# Tuning a nanobody against a RelE/ParE family toxin

The target, a type II toxin-antitoxin system RelE/ParE family toxin from Pseudomonadota: MPNLTFTERAQADMLQAWLYIADENLAAADGVLAAIERDAGALLLQPLMGRTRPELGRLVRSWPTSTPYILYYVSEKAGITVLRVLHHARDVRLASFDQ

The starting binder, a nanobody: QVQLQESGGGLVQAGGSLRLSCAASGNIFSIIVMGWYRQAPGKERELVAGIYSDGSTSYADSVKGRFTISRDNAKNTVYLQMNSLKPEDTAVYYCAVGARLYGTRFKYNLYWGQGTQVTVSS

Predicted complex (target, then binder):
Amino acid sequence: MPNLTFTERAQADMLQAWLYIADENLAAADGVLAAIERDAGALLLQPLMGRTRPELGRLVRSWPTSTPYILYYVSEKAGITVLRVLHHARDVRLASFDQ
Amino acid sequence: QVQLQESGGGLVQAGGSLRLSCAASGNIFSIIVMGWYRQAPGKERELVAGIYSDGSTSYADSVKGRFTISRDNAKNTVYLQMNSLKPEDTAVYYCAVGARLYGTRFKYNLYWGQGTQVTVSS
Repeated sequence: MPNLTFTERAQADMLQAWLYIADENLAAADGVLAAIERDAGALLLQPLMGRTRPELGRLVRSWPTSTPYILYYVSEKAGITVLRVLHHARDVRLASFDQ
Repeated sequence: QVQLQESGGGLVQAGGSLRLSCAASGNIFSIIVMGWYRQAPGKERELVAGIYSDGSTSYADSVKGRFTISRDNAKNTVYLQMNSLKPEDTAVYYCAVGARLYGTRFKYNLYWGQGTQVTVSS
């Protein structure tokens, strides 16, 4: 069992972020994805560091990255699952946090 | 797969120093984090120090100013320099490496070393 995974929805979120930025700057788009993956390393070492977000789901936490994007995840005995990767300006009440 | 080779533990008097090292090898596409944990008898394992791929570091409050984590990216090796050691630093120290393997995407595992004993006598 992997210790940290991204759901298909989170992977789509990352692709959408890449596409949005790559229209103007391909290297910046690649850089943002690399930075998001790097910042997920902090969660791998300390899974409970993220702010709890019970309004989004009982076990949901958020973790800001060094980019404009926020990781929304759960941490359980089996590992960390990143549910969504959303821009900080996005209204999260309109987003799904289903696994 | 990933193999971690730890070294540098042992017995030292209080006030002394030790340097731990851990080299990662195997089918590694990228390493996103490296760190050291410790576990004293009867206690939970705790994170001692972490170093991230951007070079930033974090430390447990109990070791700040005494321990320094560093890495050598060319060798996929992480180090823990432990100075001003105290008896309460006595524990088994574990290297941990967060990595993605070739042929995987968006899946990261934390790989663990075998542990090395550090004993600080008074």

The site combines the target's N-terminal segment, including the strand from N3 to F6, with helical residues Q11, M14 and a stretch from L33 to L45, followed by Q46. The binder's CDR3 runs alongside the strand, while CDR1, CDR2 and framework residues Y37 and L47 meet the region from R38 to Q46.

Every structure and binding effect here is inferred by computation, and none has been observed in an experiment. Residues are numbered sequentially along each chain, without an antibody numbering scheme. Each round mutates the running best and is compared with it.

## 1. Y108H

The binder's Y108, in CDR3, rests against target L4, F6 and E37, hydrogen-bonds to E37 and pairs its backbone with L4. Would Y108H strengthen the grip on the target?

Result: No, the predicted grip weakens. Histidine keeps the backbone bond and still touches E37, but loses the E37 hydrogen bond and the packing against L4 and F6. Its smaller, more polar ring probably covers this hydrophobic patch less well.

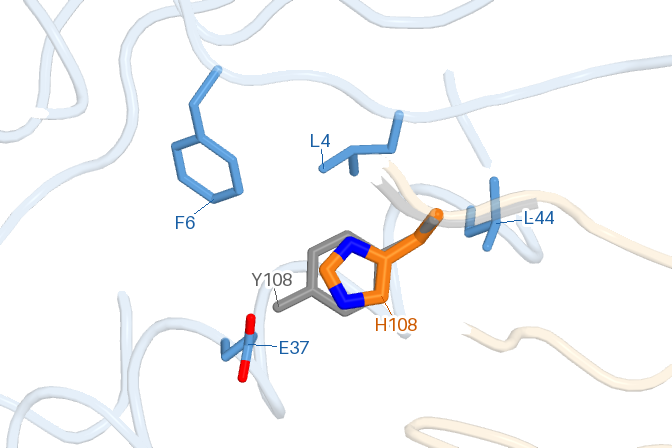
Y108H beside target L4, F6, E37 and L44, with the old side chain gray, the new one orange and target residues blue. Dashes in these pictures mark polar contacts in a single prediction; the text follows the consensus of the predictions, so the two can differ.

## 2. V33N

In CDR1, the binder's V33 lies against target G41 and L45. Does the V33N variant gain or lose affinity?

Result: It loses a great deal of predicted affinity, and the model cannot place it reliably. Asparagine's amide needs hydrogen-bond partners, which this largely nonpolar surface is unlikely to supply.

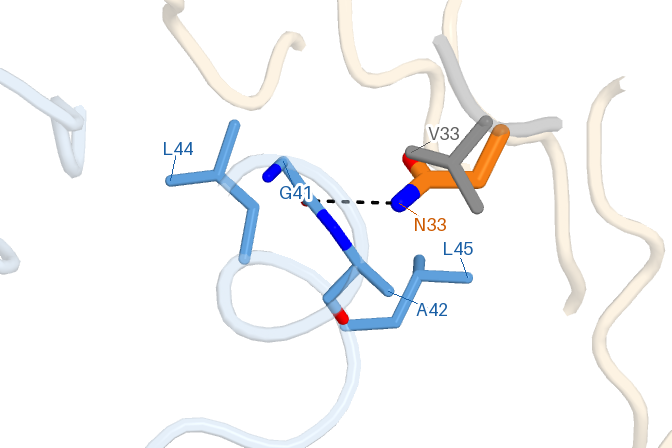
V33N with target G41, A42, L44 and L45.

## 3. Y108L

The binder's Y108 reaches target L4, F6 and E37. If we introduce the purely hydrophobic Y108L, does binding go down?

Result: Yes, predicted binding drops sharply, and the pose becomes uncertain. Leucine has neither the flat ring nor the hydroxyl, so hydrophobicity alone seems insufficient here.

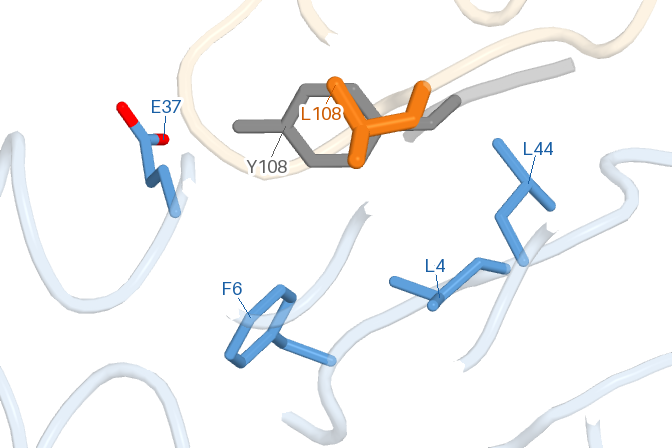
Y108L overlaid on the earlier design's pose, with target L4, F6, E37 and L44.

## 4. I32W and N109T

The binder's I32, in CDR1, sits on target G41, while N109, in CDR3, only grazes M1, P2, N3 and L44. What is the binding outcome of I32W with N109T?

Result: A large predicted reduction, with no dependable model of the complex. Tryptophan may be too bulky to lie against the helix, though either mutation could be responsible.

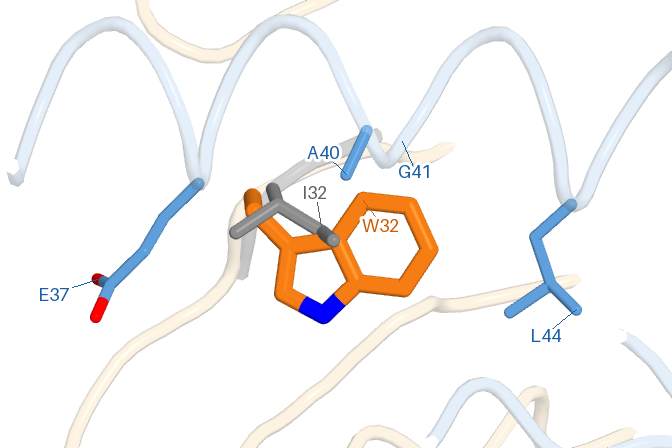
I32W with target E37, A40, G41 and L44.

## 5. S58D

The binder's S58, in CDR2, has no lasting contact with the target. Could you say whether the binder attaches better after S58D?

Result: Yes, it is predicted to attach better. D58 only brushes target R38 and Q46, while the binder's I32 gains contacts with E37, A40 and L44. A negative charge near R38 may help settle the binder on the helix. S58D joins the running best.

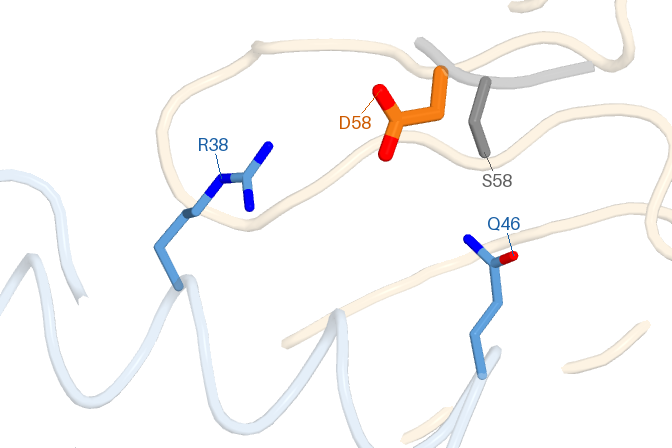
S58D with target R38 and Q46.

## 6. I32Y and Y52W

The binder's I32 now touches target E37, A40, G41 and L44, and Y52, in CDR2, covers R38, G41, A42 and L45. Would I32Y with Y52W strengthen the grip?

Result: No, the predicted grip is far weaker, and no trustworthy pose emerges. Both mutations add bulk around target G41, where the lack of a side chain allows a close approach. Crowding is plausible, but cannot be pinned on either one.

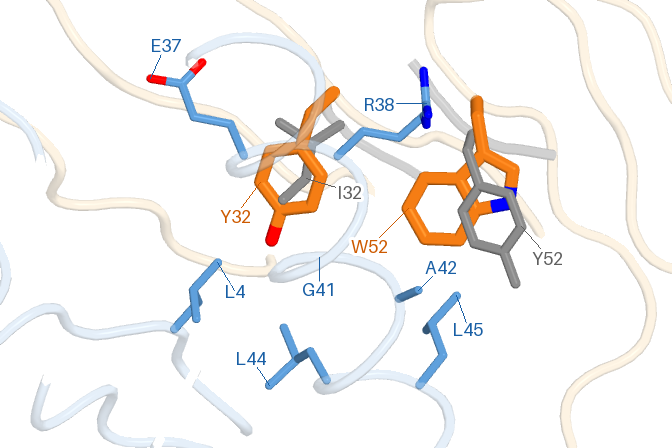
I32Y and Y52W around target E37, R38, G41, A42, L44 and L45.

## 7. Y52Q and F106L

The binder's Y52 lies along the helix from R38 to L45. F106, in CDR3, pairs its backbone with target F6 and nestles against F6, Q11 and M14. Does the variant with Y52Q and F106L gain or lose affinity?

Result: It loses much of its predicted affinity, and its placement is unresolved. Removing both aromatic rings probably strips packing from separate parts of the site, in unknown shares.

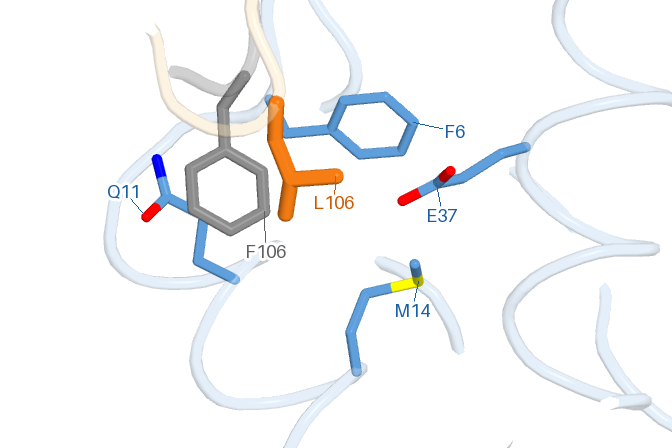
F106L with target F6, Q11, M14 and E37.

## 8. G98A

The binder's G98, at the base of CDR3, lightly touches target L44. If we add a methyl group with G98A, does binding go down?

Result: Yes, predicted binding drops steeply. A98 still just grazes L44, but the binder's I32 loses E37, A40 and L44. The methyl may displace neighboring residues, or the loop may need a backbone shape that favors glycine.

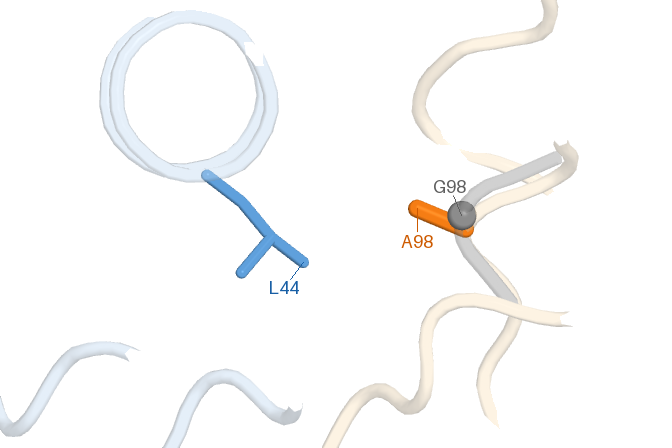
G98A with target L44.

## 9. R105G

The binder's R105, in CDR3, makes no consistent target contact. What is the binding outcome of R105G?

Result: A predicted reduction. Glycine makes no consistent contact either, so the contacts do not explain the loss. A floppier loop or the missing positive charge could contribute.

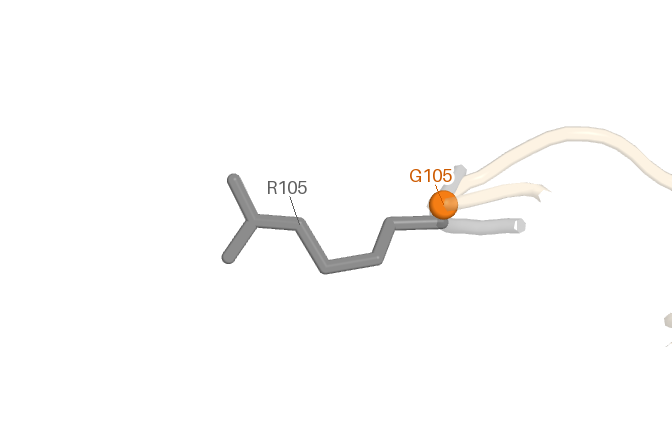
R105G, with no target residue close enough to be drawn.

## 10. V33A and D54S

The binder's V33 touches target G41, L44 and L45, and D54, in CDR2, lies against R38. Could you say whether the binder attaches better after V33A with D54S?

Result: No, it is predicted to attach less well. A33 keeps G41 and L45, but S54 hardly reaches R38. The binder's Y52 also loses R38, and I32 loses E37 and A40, although S53 picks up R38 and D58 hydrogen-bonds to Q46. Removing a negative charge beside R38 is a plausible cost, but this pair alone cannot show it.

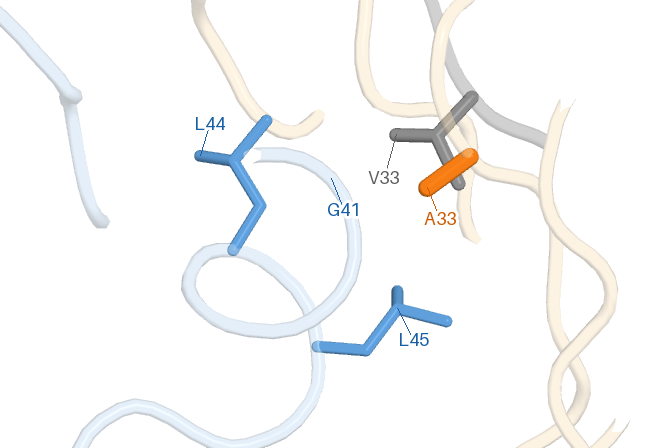
V33A with target G41, L44 and L45.

## 11. F106L and L110F

The binder's F106 contacts target F6, Q11 and M14 and pairs its backbone with F6. L110, also in CDR3, touches P2 and L44 and pairs its backbone with P2. Would F106L with L110F strengthen the grip?

Result: No, the predicted grip weakens greatly. F110 keeps the old contacts and adds L45, but L106 loses M14 and the backbone bond to F6. Both variants carrying F106L fare badly, which suggests the ring matters, though neither tests it alone.

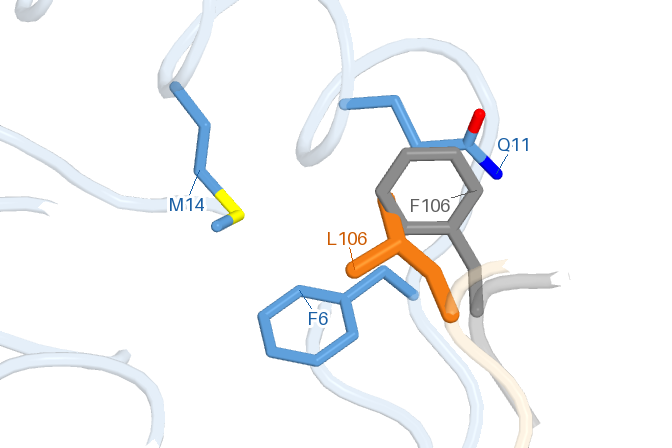
F106L with target F6, Q11 and M14.

## 12. Y108M

In the running best, the binder's Y108 leans on target F6 and pairs its backbone with L4. Does the Y108M variant gain or lose affinity?

Result: It loses predicted affinity by a wide margin. Methionine keeps the backbone bond but trades F6 for L4, A40 and L44. The binder's I32 loses A40, G41 and L44, while R100 gains a salt bridge to E37 and K107 touches N3. Like histidine and leucine, methionine apparently cannot reproduce the fit of tyrosine's broad ring.

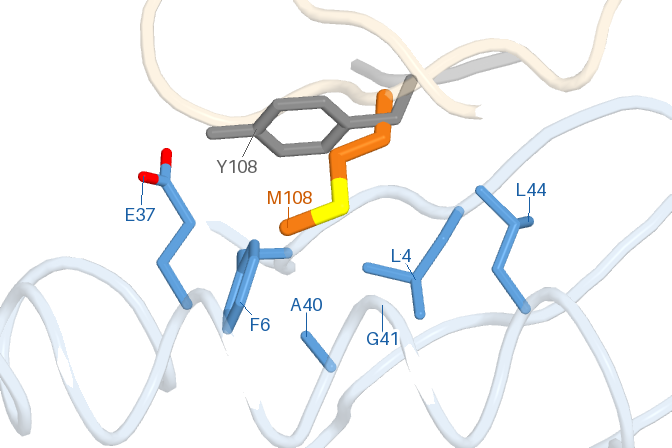
Y108M with target L4, F6, E37, A40, G41 and L44.

## 13. Y52F

The binder's Y52 spans target R38, G41, A42 and L45. If we remove its hydroxyl with Y52F, does binding go down?

Result: No, predicted binding holds steady. Phenylalanine covers the same residues, and the binder's K107 gains a contact with N3. The ring appears to do the work here. The running best keeps Y52.

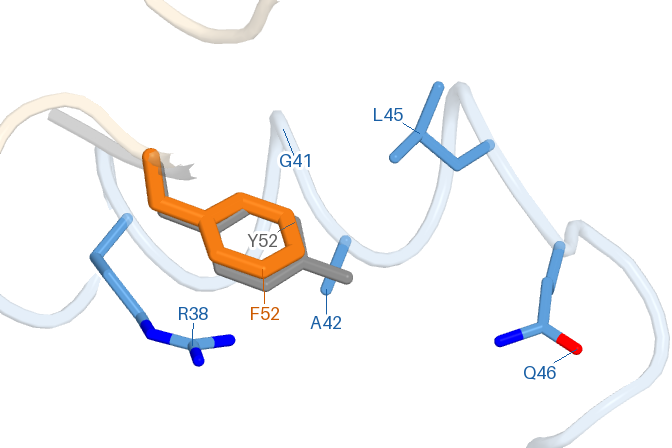
Y52F with target R38, G41, A42, L45 and Q46.

## 14. V33A

The binder's V33 still rests on target G41, L44 and L45. What is the binding outcome of V33A alone?

Result: A predicted improvement. Alanine keeps G41 and L45 while giving up L44. The binder's D58 gains a hydrogen bond to Q46, and K107 loses T5. A smaller nonpolar side chain may let the helix sit more comfortably. This also points to D54S as the costly mutation in round 10. V33A is carried forward.

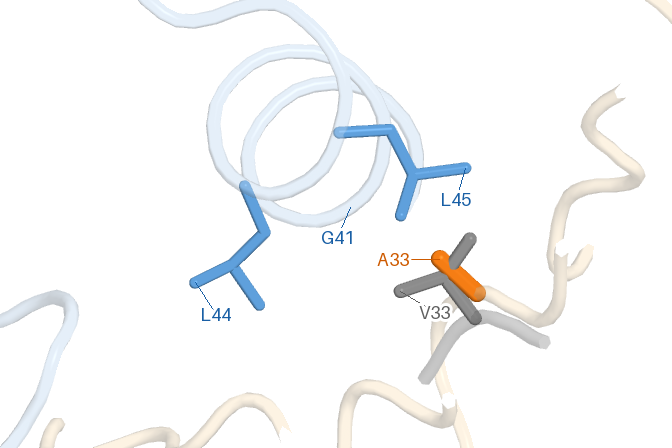
V33A with target G41, L44 and L45.

## 15. L101R and K107E

In CDR3, the binder's L101 has no stable target contact, and K107 touches target P2. Could you say whether the binder attaches better after L101R with K107E?

Result: Yes, it is predicted to attach better. R101 only skims P2, and E107 retains that contact. Elsewhere in the binder, R100 meets E37 in a salt bridge and R105 reaches L33, while I32 loses L44 and N109 loses a hydrogen bond to the N3 backbone. The altered charges may reposition the loop, but neither mutation can be credited separately. Both enter the running best.

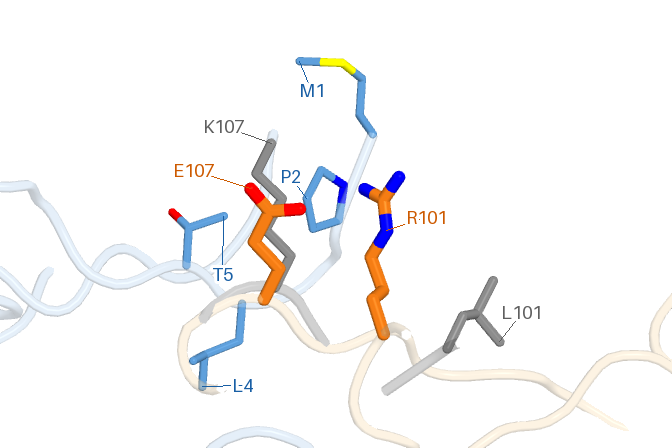
L101R and K107E with target M1, P2, L4 and T5.

## 16. S56Y

The binder's S56, in CDR2, hydrogen-bonds to target R38. Would S56Y strengthen the grip?

Result: No, the predicted grip is much weaker. Tyrosine lies against R38 without the hydrogen bond. The binder's N109 regains its bond to N3, but I32 loses A40, R100 its packing on E37, and R105 its contact with L33. The large ring probably shifts the binder where a short polar group fitted.

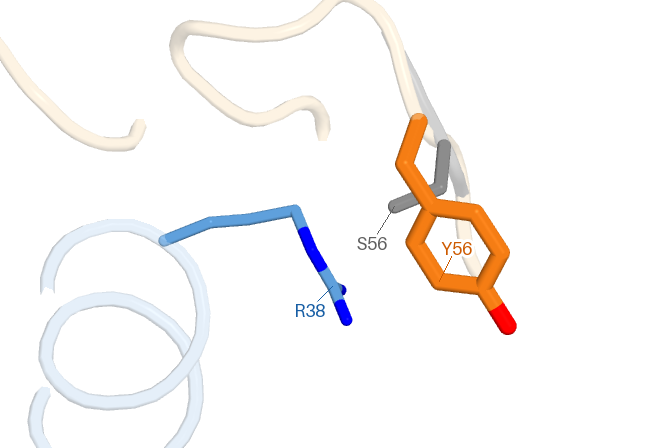
S56Y with target R38.

## 17. A33V and N109K

The binder's A33 touches target G41 and L45, and N109 sits loosely by M1, P2, N3 and L44. Does the variant with A33V and N109K gain or lose affinity?

Result: It loses substantial predicted affinity. V33 touches the same residues as alanine, and K109 lies against N3. The binder's E107 gains T5 and L110 pairs with P2, but packing of I32 on A40, R100 on E37 and R105 on L33 disappears. Restoring valine undoes an earlier gain, and lysine may further disturb CDR3.

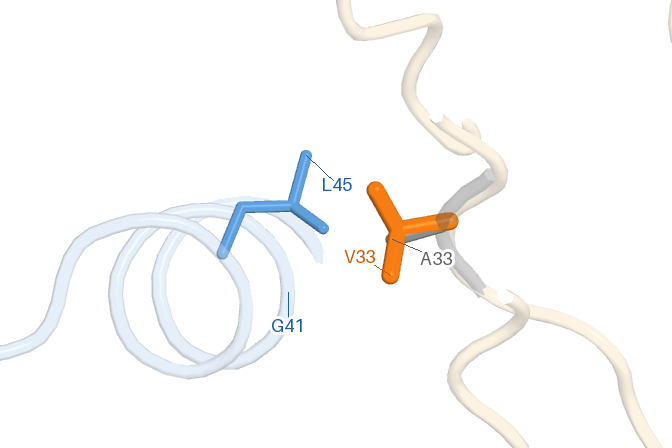
A33V with target G41 and L45.

## 18. A33P

The binder's A33 presents a methyl group to target G41 and L45. If we introduce A33P, does binding go down?

Result: Yes, predicted binding falls sharply, and the model finds no convincing pose. Proline is small and nonpolar, but it restricts the backbone and lacks an amide hydrogen, so it may distort the end of CDR1.

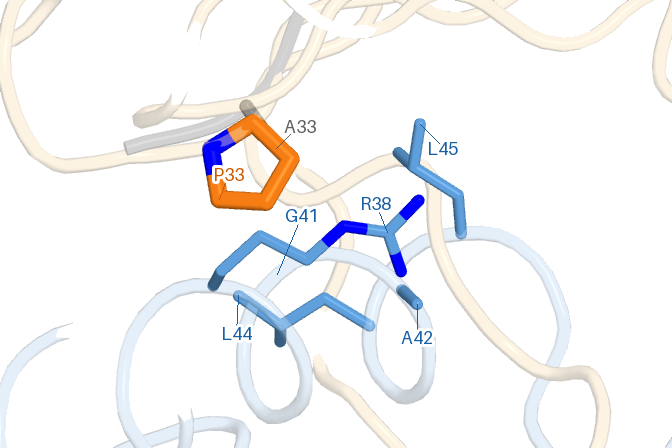
A33P overlaid on the earlier design's pose, with target R38, G41, A42, L44 and L45.

## The overall best design

The best design comes from round 15 and carries V33A, S58D, L101R and K107E. It is predicted to bind far better than the start, and its interface is modelled with confidence.

Its sequence: QVQLQESGGGLVQAGGSLRLSCAASGNIFSIIAMGWYRQAPGKERELVAGIYSDGSTDYADSVKGRFTISRDNAKNTVYLQMNSLKPEDTAVYYCAVGARRYGTRFEYNLYWGQGTQVTVSS

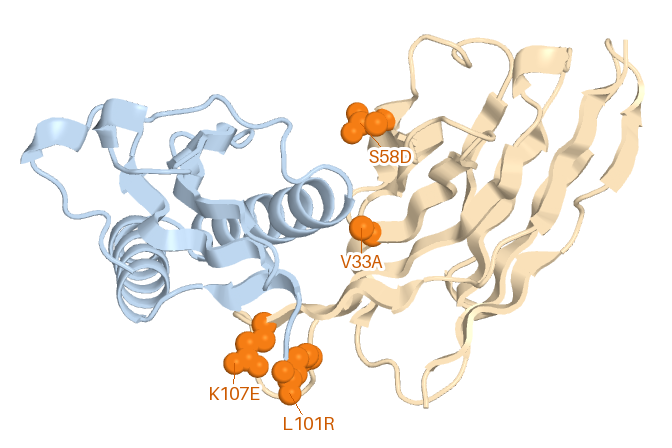
The whole final complex, with the target pale blue, the binder pale orange and side chains that differ from the start as orange spheres.

## What this target wants from a binder

Along the target's N-terminal strand, the predictions favor backbone pairing backed by aromatic side chains. The binder's Y108 has the clearest support, bridging L4 and F6 to E37 and A40. F106 covers F6, Q11 and M14, and L110 links N3 to L44.

Around target G41 and L45, they favor a close, nonpolar fit: isoleucine at binder position 32, alanine at 33, tyrosine or phenylalanine at 52, and glycine at 98. Framework Y37 and L47 also hold L45, though neither is tested.

The target's charged residues appear to want complementary partners. The binder's D54 and S56 engage R38, with D58 nearby, while R100 and R105 form salt bridges to E37. R101 and E107 are favored as a pair.

The predictions argue against asparagine or proline at binder position 33, a methyl at 98, a bulky ring at 56, glycine at 105, serine at 54, and histidine, leucine or methionine at 108. Larger rings at 32 or 52, leucine at 106 and changes at 109 also merit caution, though they are tested only alongside other mutations.